Side-chain choices in a minibinder for a polyketide synthase carrier domain

The target is the carrier domain of probable polyketide synthase 27 from Dictyostelium discoideum.

Target sequence: SDNEFIHSTILNKISELLSIDESKVNEDLQLTQYGMDSLVIVQLKNFIDNQLGHNLITIHQLQHNKINQSIDIIKFGY

Starting binder sequence: NEEVERMDRAMMRAWQRLADPGEDILEEVEPHISEGDFERLESRVYKSLDVIALALWDVVQDMRRRARAAQ

Co-folded model of the target and the binder:
């Protein structure tokens, strides 16, 4: 389904950016709690815009929401 | 390597210079407008900042690619 595709796509990219296994990504945490700086978050924003859809989520939303909340925002706008 | 690092720092500084005034403007306006109007304004401000951040990112990535190719 689209929801499974979006979820998998975002988690795969986050795990790549963090250099950890996808299974180790705790979606109840914020990206900044994993130590992502703003440059990496801009890279993630660019990826989302290109792969899933333009302006589904803002950099500010990525910085200030839990990972699961960010995925929900993206799903809603997809 | 050192050129790429200088450009990364320049991008971070440019981003900070854009984000800080945007947040300051939102804080100044918030008590004077309705919650609904503020949410709409906030959305537009952050979407606009994203456009600029992505443009800066594209420039820096292009510079990184050129620097790697030259080495």
């Amino acid at each position: 389904s689209d929801n499974e595709f979006i979820h998998s796509t975002i988690l795969n990219k986050i795990s790549e950016l963090l250099s950890i296994d996808e299974s180790k990504v705790n979606e109840d945490l914020q990206l900044t709690q994993y130590g992502m700086d703003s440059l990496v978050i801009v890279q993630l924003k660019n990826f989302i815009d290109n792969q899933l859809g333009h302006n589904l989520i803002t950099i500010h939303q990525l910085q200030h929401n839990k990972i699961n909340q960010s995925i929900d925002i993206i799903k809603f706008g997809y | 390597n050192e050129e790429v690092e200088r450009m990364d720092r320049a991008m971070m500084r440019a981003w900070q210079r854009l984000a800080d005034p945007g947040e300051d403007i939102l804080e100044e306006v918030e008590p004077h407008i309705s919650e609904g109007d503020f949410e709409r304004l906030e959305s537009r401000v952050y979407k606009s900042l994203d456009v600029i951040a992505l443009a800066l990112w594209d420039v820096v990535q292009d510079m990184r690619r050129r620097a790697r190719a030259a080495q």

All structures and outcomes here are computed rather than measured, with each effect judged by comparing predicted interfaces.

The binder's Tyr46 rests against the target's Thr58 and His60, hydrogen-bonding to the latter, while its Leu54 meets target Lys45 and Asn46. What's the likely effect of threonine in place of Tyr46 and valine in place of Leu54? A large loss in predicted binding. The candidate has no reliable placement on the target. Both shorter side chains may fall short of their partners, though their effects can't be separated.

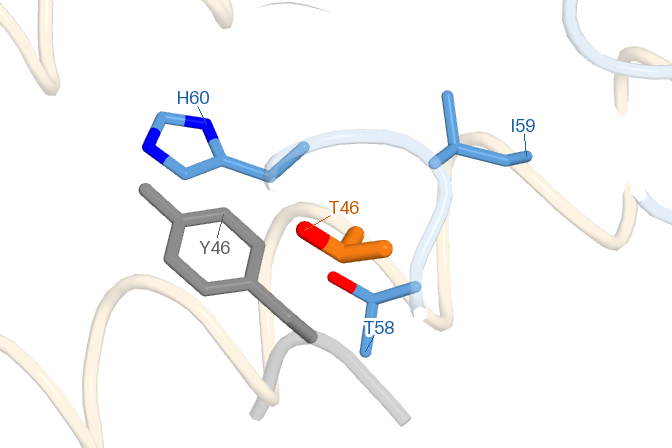
Threonine in place of Tyr46, with the old side chain gray, the new one orange, and target Thr58, Ile59 and His60 blue. Each close-up shows one of several predicted models, with close polar atoms joined by dashes; the text goes by what most predictions agree on, which may be fewer bonds.

On the binder's first helix, Met12 touches target Ser38 and Leu39. Does phenylalanine in place of Met12 make the binder stickier? No, it is predicted to be about equally sticky. The ring keeps the Ser38 contact but loses Leu39, apparently an even trade between hydrophobic side chains.

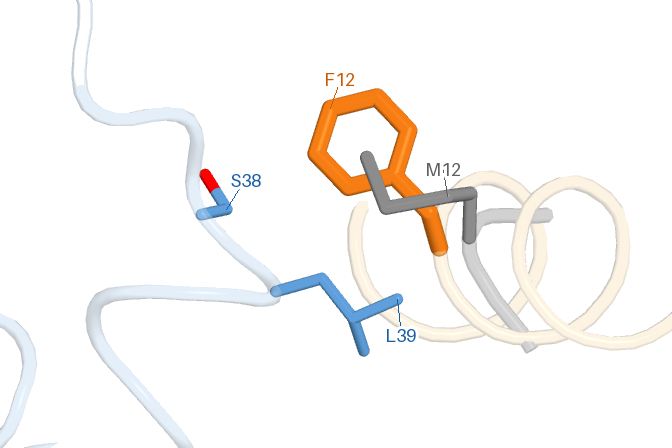
Phenylalanine in place of Met12, beside target Ser38 and Leu39.

Ala53, on the binder's second helix, just grazes target Val42 and Ile59. What verdict would you give tryptophan in place of Ala53? Unfavourable; predicted binding goes down. No dependable bound arrangement emerges, suggesting too little room for so large a ring.

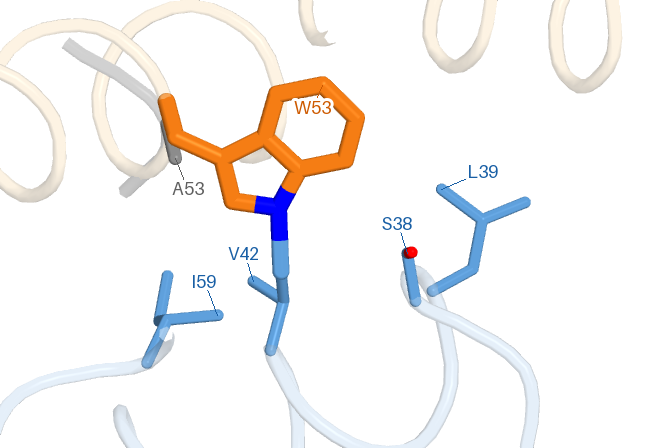
Tryptophan in place of Ala53, near target Val42 and Ile59.

One turn along, the binder's Trp57 lies against target Val42, Gln43 and Asn46. Would leucine in place of Trp57 count as affinity-maturing? Yes, it raises predicted affinity, and this candidate becomes the current lead. Leucine keeps the same partners, and binder Ala53 now settles against Val42, although binder Tyr46 loses its hydrogen bond to target His60. The smaller side chain may let the helix sit more snugly.

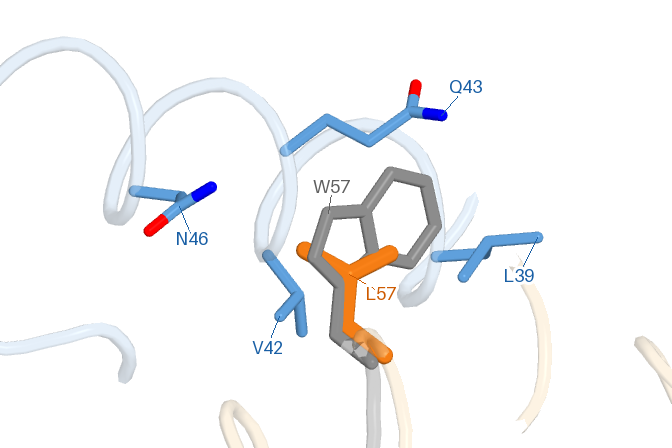
Leucine in place of Trp57, with target Val42, Gln43 and Asn46.

The binder's new Leu57 covers target Val42, Gln43 and Asn46, while its Glu23 only brushes target His60. Any binding penalty from lysine in place of Glu23 and glutamate in place of Leu57? Yes, a predicted penalty. Lys23 finds no lasting partner, and Glu57 touches target Leu39, Val42 and Gln43 but not Asn46. A charge beside hydrophobic residues is a plausible cost, though either substitution could be responsible.

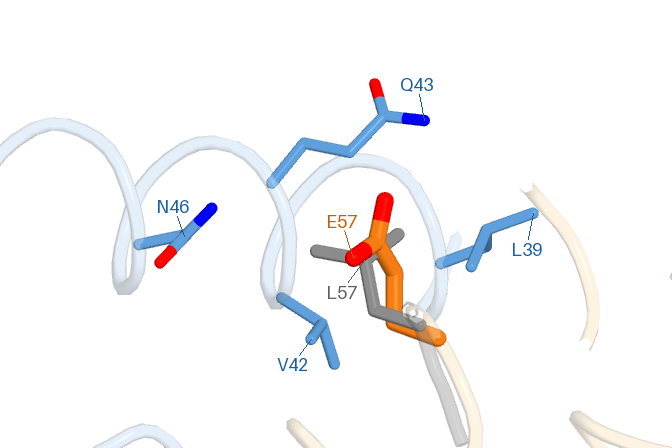
Glutamate in place of Leu57, with target Leu39, Val42, Gln43 and Asn46.

The binder's Asp50 nestles among target Lys45, Thr58 and Ile59, forming a salt bridge to Lys45 and a hydrogen bond to the Ile59 backbone. Its neighbour Tyr46 leans on target Thr58 and His60. What's the binding outcome of tryptophan in place of Tyr46 and glutamine in place of Asp50? A large predicted reduction. The binder's position becomes uncertain. Glutamine cannot form the salt bridge, and the bigger ring may add crowding.

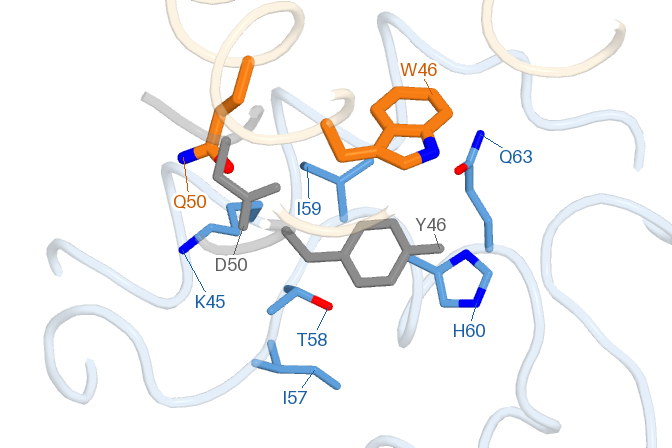
Tryptophan in place of Tyr46 and glutamine in place of Asp50, near target Lys45, Thr58, Ile59 and His60.

What's the likely effect of leucine alone in place of Asp50, the binder's polar link to target Lys45 and Ile59? Likely a large loss in binding, with no convincing complex predicted. Leucine is roughly aspartate's size but offers neither a charge nor a side-chain hydrogen bond acceptor, so this spot seems to need more than filling.

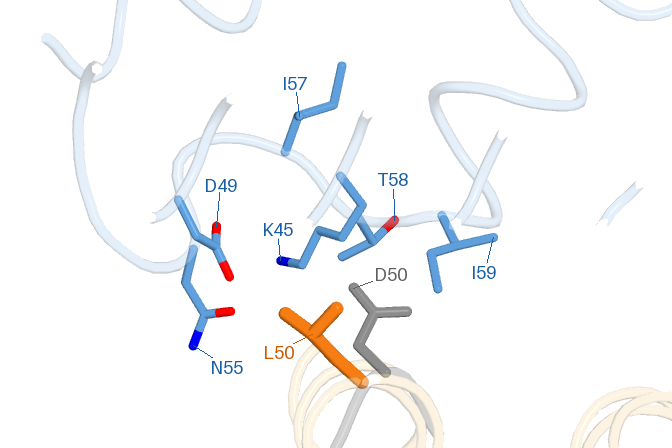
Leucine in place of Asp50, overlaid on the current lead's pose, near target Lys45, Thr58 and Ile59.

In the current lead, Asp50 pairs with target Lys45, and Ala53 sits against target Val42. Does threonine in place of Asp50, with leucine in place of Ala53, make the binder stickier? No, it is predicted to be far less sticky. It cannot be placed with any certainty, perhaps because it both loses a charge and adds bulk where the helices come close.

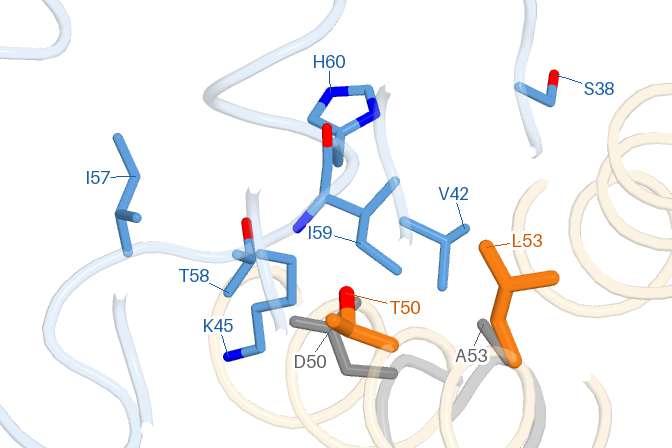
Threonine in place of Asp50 and leucine in place of Ala53, overlaid on the current lead's pose, near target Val42, Lys45 and Ile59.

The binder's Leu54 lies along target Lys45 and Asn46. What verdict would you give methionine in place of Leu54? Unfavourable; modelled binding drops. Methionine reaches the same residues, but binder Leu57 loses touch with Asn46. Leucine's branched shape may support the local packing better than a flexible chain does.

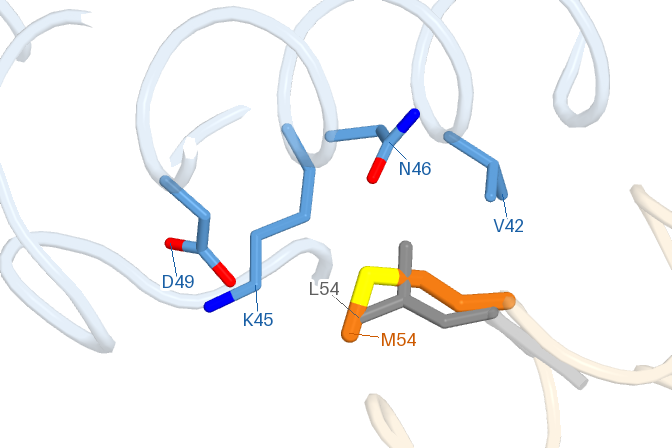
Methionine in place of Leu54, beside target Lys45 and Asn46.

Together, the binder's Ala53 and Leu54 cover target Val42, Lys45 and Asn46. Would tyrosine in place of each be an affinity-maturing change? No, it sharply erodes predicted affinity. There is no trustworthy binding geometry to inspect, but adjacent aromatic rings probably overfill the space against the target helix.

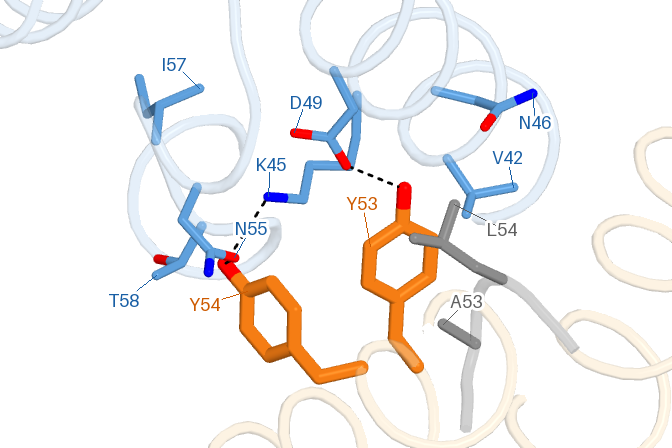
Tyrosines in place of Ala53 and Leu54, near target Val42, Lys45 and Asn46.

Any binding penalty from glutamine in place of Tyr46, the binder ring resting on target Thr58 and His60? Yes, a penalty is predicted. Glutamine still touches both, so the difference may lie in the quality of contact: a broad, rigid ring offers more packing surface than a flexible amide side chain.

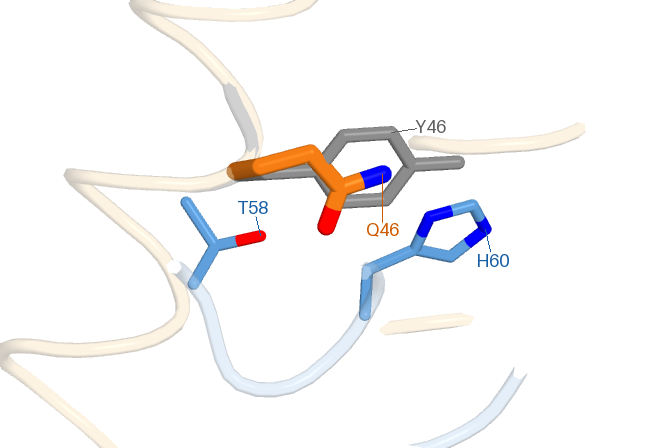
Glutamine in place of Tyr46, beside target Thr58 and His60.

Back on the binder's first helix, Asp8 touches target Leu39, and Met12 touches target Ser38 and Leu39. What's the binding outcome of alanine in place of Asp8 and phenylalanine in place of Met12? A large predicted improvement, and both join Leu57 in the current lead. Ala8 only skims Leu39, while Phe12 spreads across target Ser38, Leu39 and Val42. Binder Gln16 gains hydrogen bonds to target Ser38 and Gln63, and binder Tyr46 regains its bond to target His60, though binder Lys47 leaves target Asn55.

Phenylalanine alone made little difference in the starting design, so removing the nearby charge may help the ring settle onto this hydrophobic patch. Alanine is not tested alone, however, and the leucine now at binder position 57 could also influence the fit.

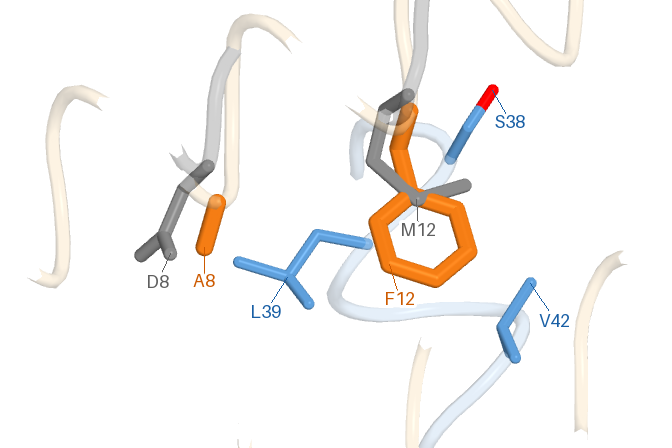
Alanine in place of Asp8 and phenylalanine in place of Met12, with target Ser38, Leu39 and Val42.

What's the likely effect of glutamate in place of the binder's Gln16, now hydrogen-bonded to target Ser38 and Gln63? No real change is predicted, so glutamine stays. Glu16 bonds to and rests against Ser38, perhaps offsetting the loss of the Gln63 bond and of the bond from binder Tyr46 to target His60.

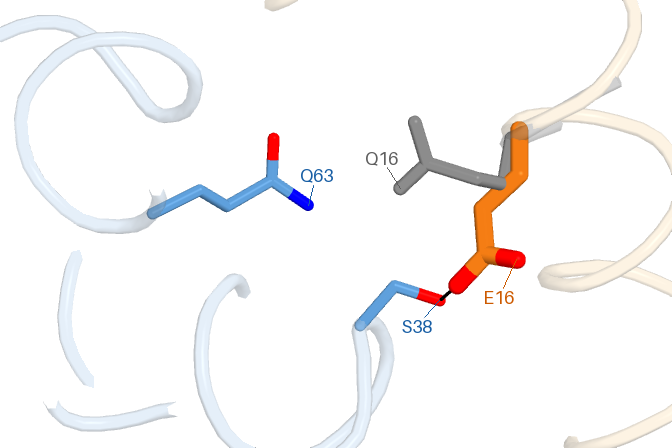
Glutamate in place of Gln16, with target Ser38 and Gln63.

The binder's Glu5 makes only glancing contact with target Leu39. Does valine in place of Glu5 make the binder stickier? No, less sticky in the prediction. Valine has no consistent target contact, and binder Arg64 loses a hydrogen bond to target Gln43, so the cost may be indirect.

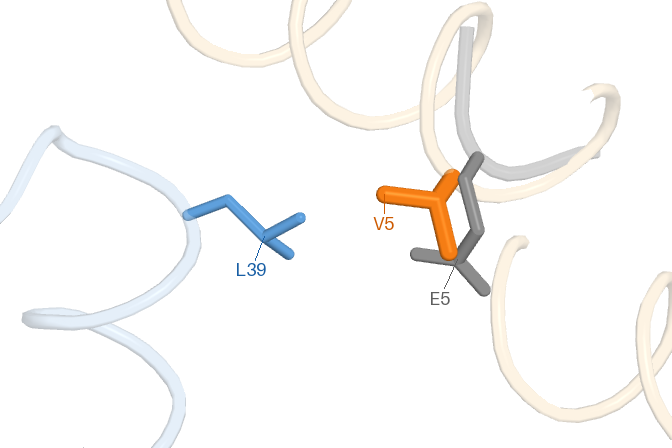
Valine in place of Glu5, near target Leu39.

The binder's Pro21 has no regular partner on the target, and its Glu23 just brushes target His60. What verdict would you give alanine in place of Pro21 and aspartate in place of Glu23? Favourable; predicted binding goes up, and both substitutions enter the current lead. The contacts are essentially unchanged and don't explain the gain. Replacing proline might ease the first helix, but neither substitution is tested separately.

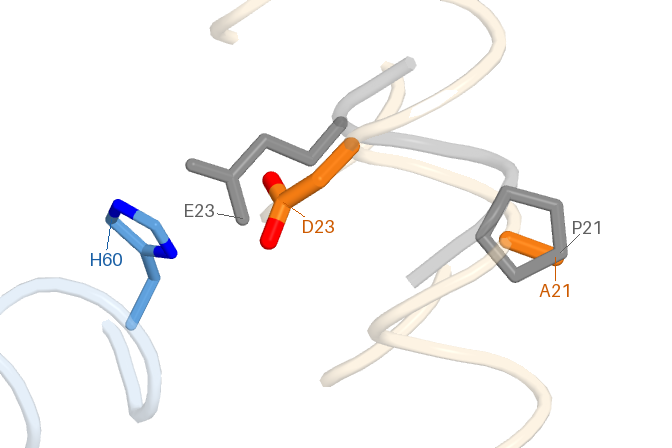
Alanine in place of Pro21 and aspartate in place of Glu23, with target His60.

The binder's Glu5 still skims target Leu39, and its Tyr46 lies on target Thr58 and His60, hydrogen-bonding to the histidine. Would methionine in place of Glu5 and threonine in place of Tyr46 mature affinity? No, they erode predicted affinity. Met5 hardly reaches Leu39, and Thr46 keeps both neighbours without the hydrogen bond. Binder Asp23 gains a bond to His60, while binder Arg64 loses its bond to target Gln43. Losing the ring may matter, as with glutamine earlier, but so may replacing Glu5.

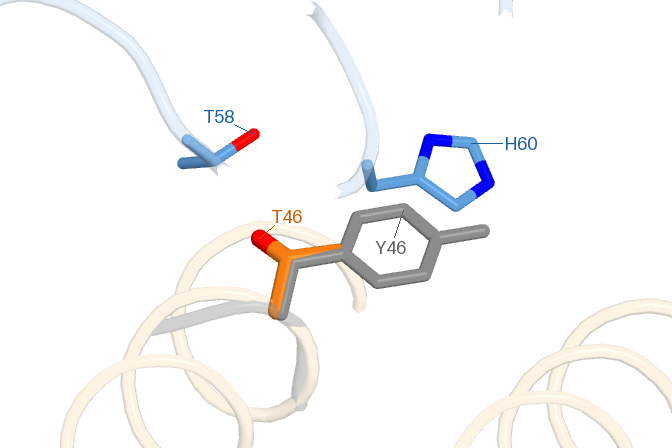
Threonine in place of Tyr46, beside target Thr58 and His60.

The best design overall carries Ala8, Phe12, Ala21, Asp23 and Leu57. Its interface is confidently modelled, and it is predicted to bind far better than the start.

Final sequence: NEEVERMARAMFRAWQRLADAGDDILEEVEPHISEGDFERLESRVYKSLDVIALALLDVVQDMRRRARAAQ

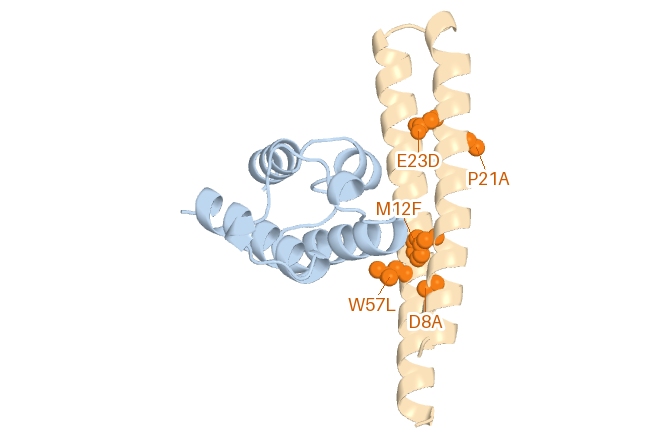
The whole final complex, with the target pale blue, the binder pale orange, and side chains that differ from the start as orange spheres.

On the binder's second helix, the predictions favor aspartate at 50, pairing with target Lys45 and the Ile59 backbone, and tyrosine at 46, against target Thr58 and His60. They favor a small alanine at 53 and leucines at 54 and 57, fitted along target Val42, Gln43, Lys45 and Asn46. Binder Arg64 adds a hydrogen bond to Gln43.

On the first helix, they favor phenylalanine at 12 together with alanine at 8, facing the patch around target Leu39. Binder Trp15 covers target Ser38 and Ile59, and either glutamine or glutamate at binder position 16 can hydrogen-bond to Ser38. The binder's Ala21 and Asp23 are favored as a pair despite scant contact.

Above all, the predictions argue against giving up the binder's Asp50. They also discourage bulk at binder position 53, replacing its Tyr46 or Leu54 and, more tentatively, putting a charge at 57 or a hydrophobic residue in place of Glu5.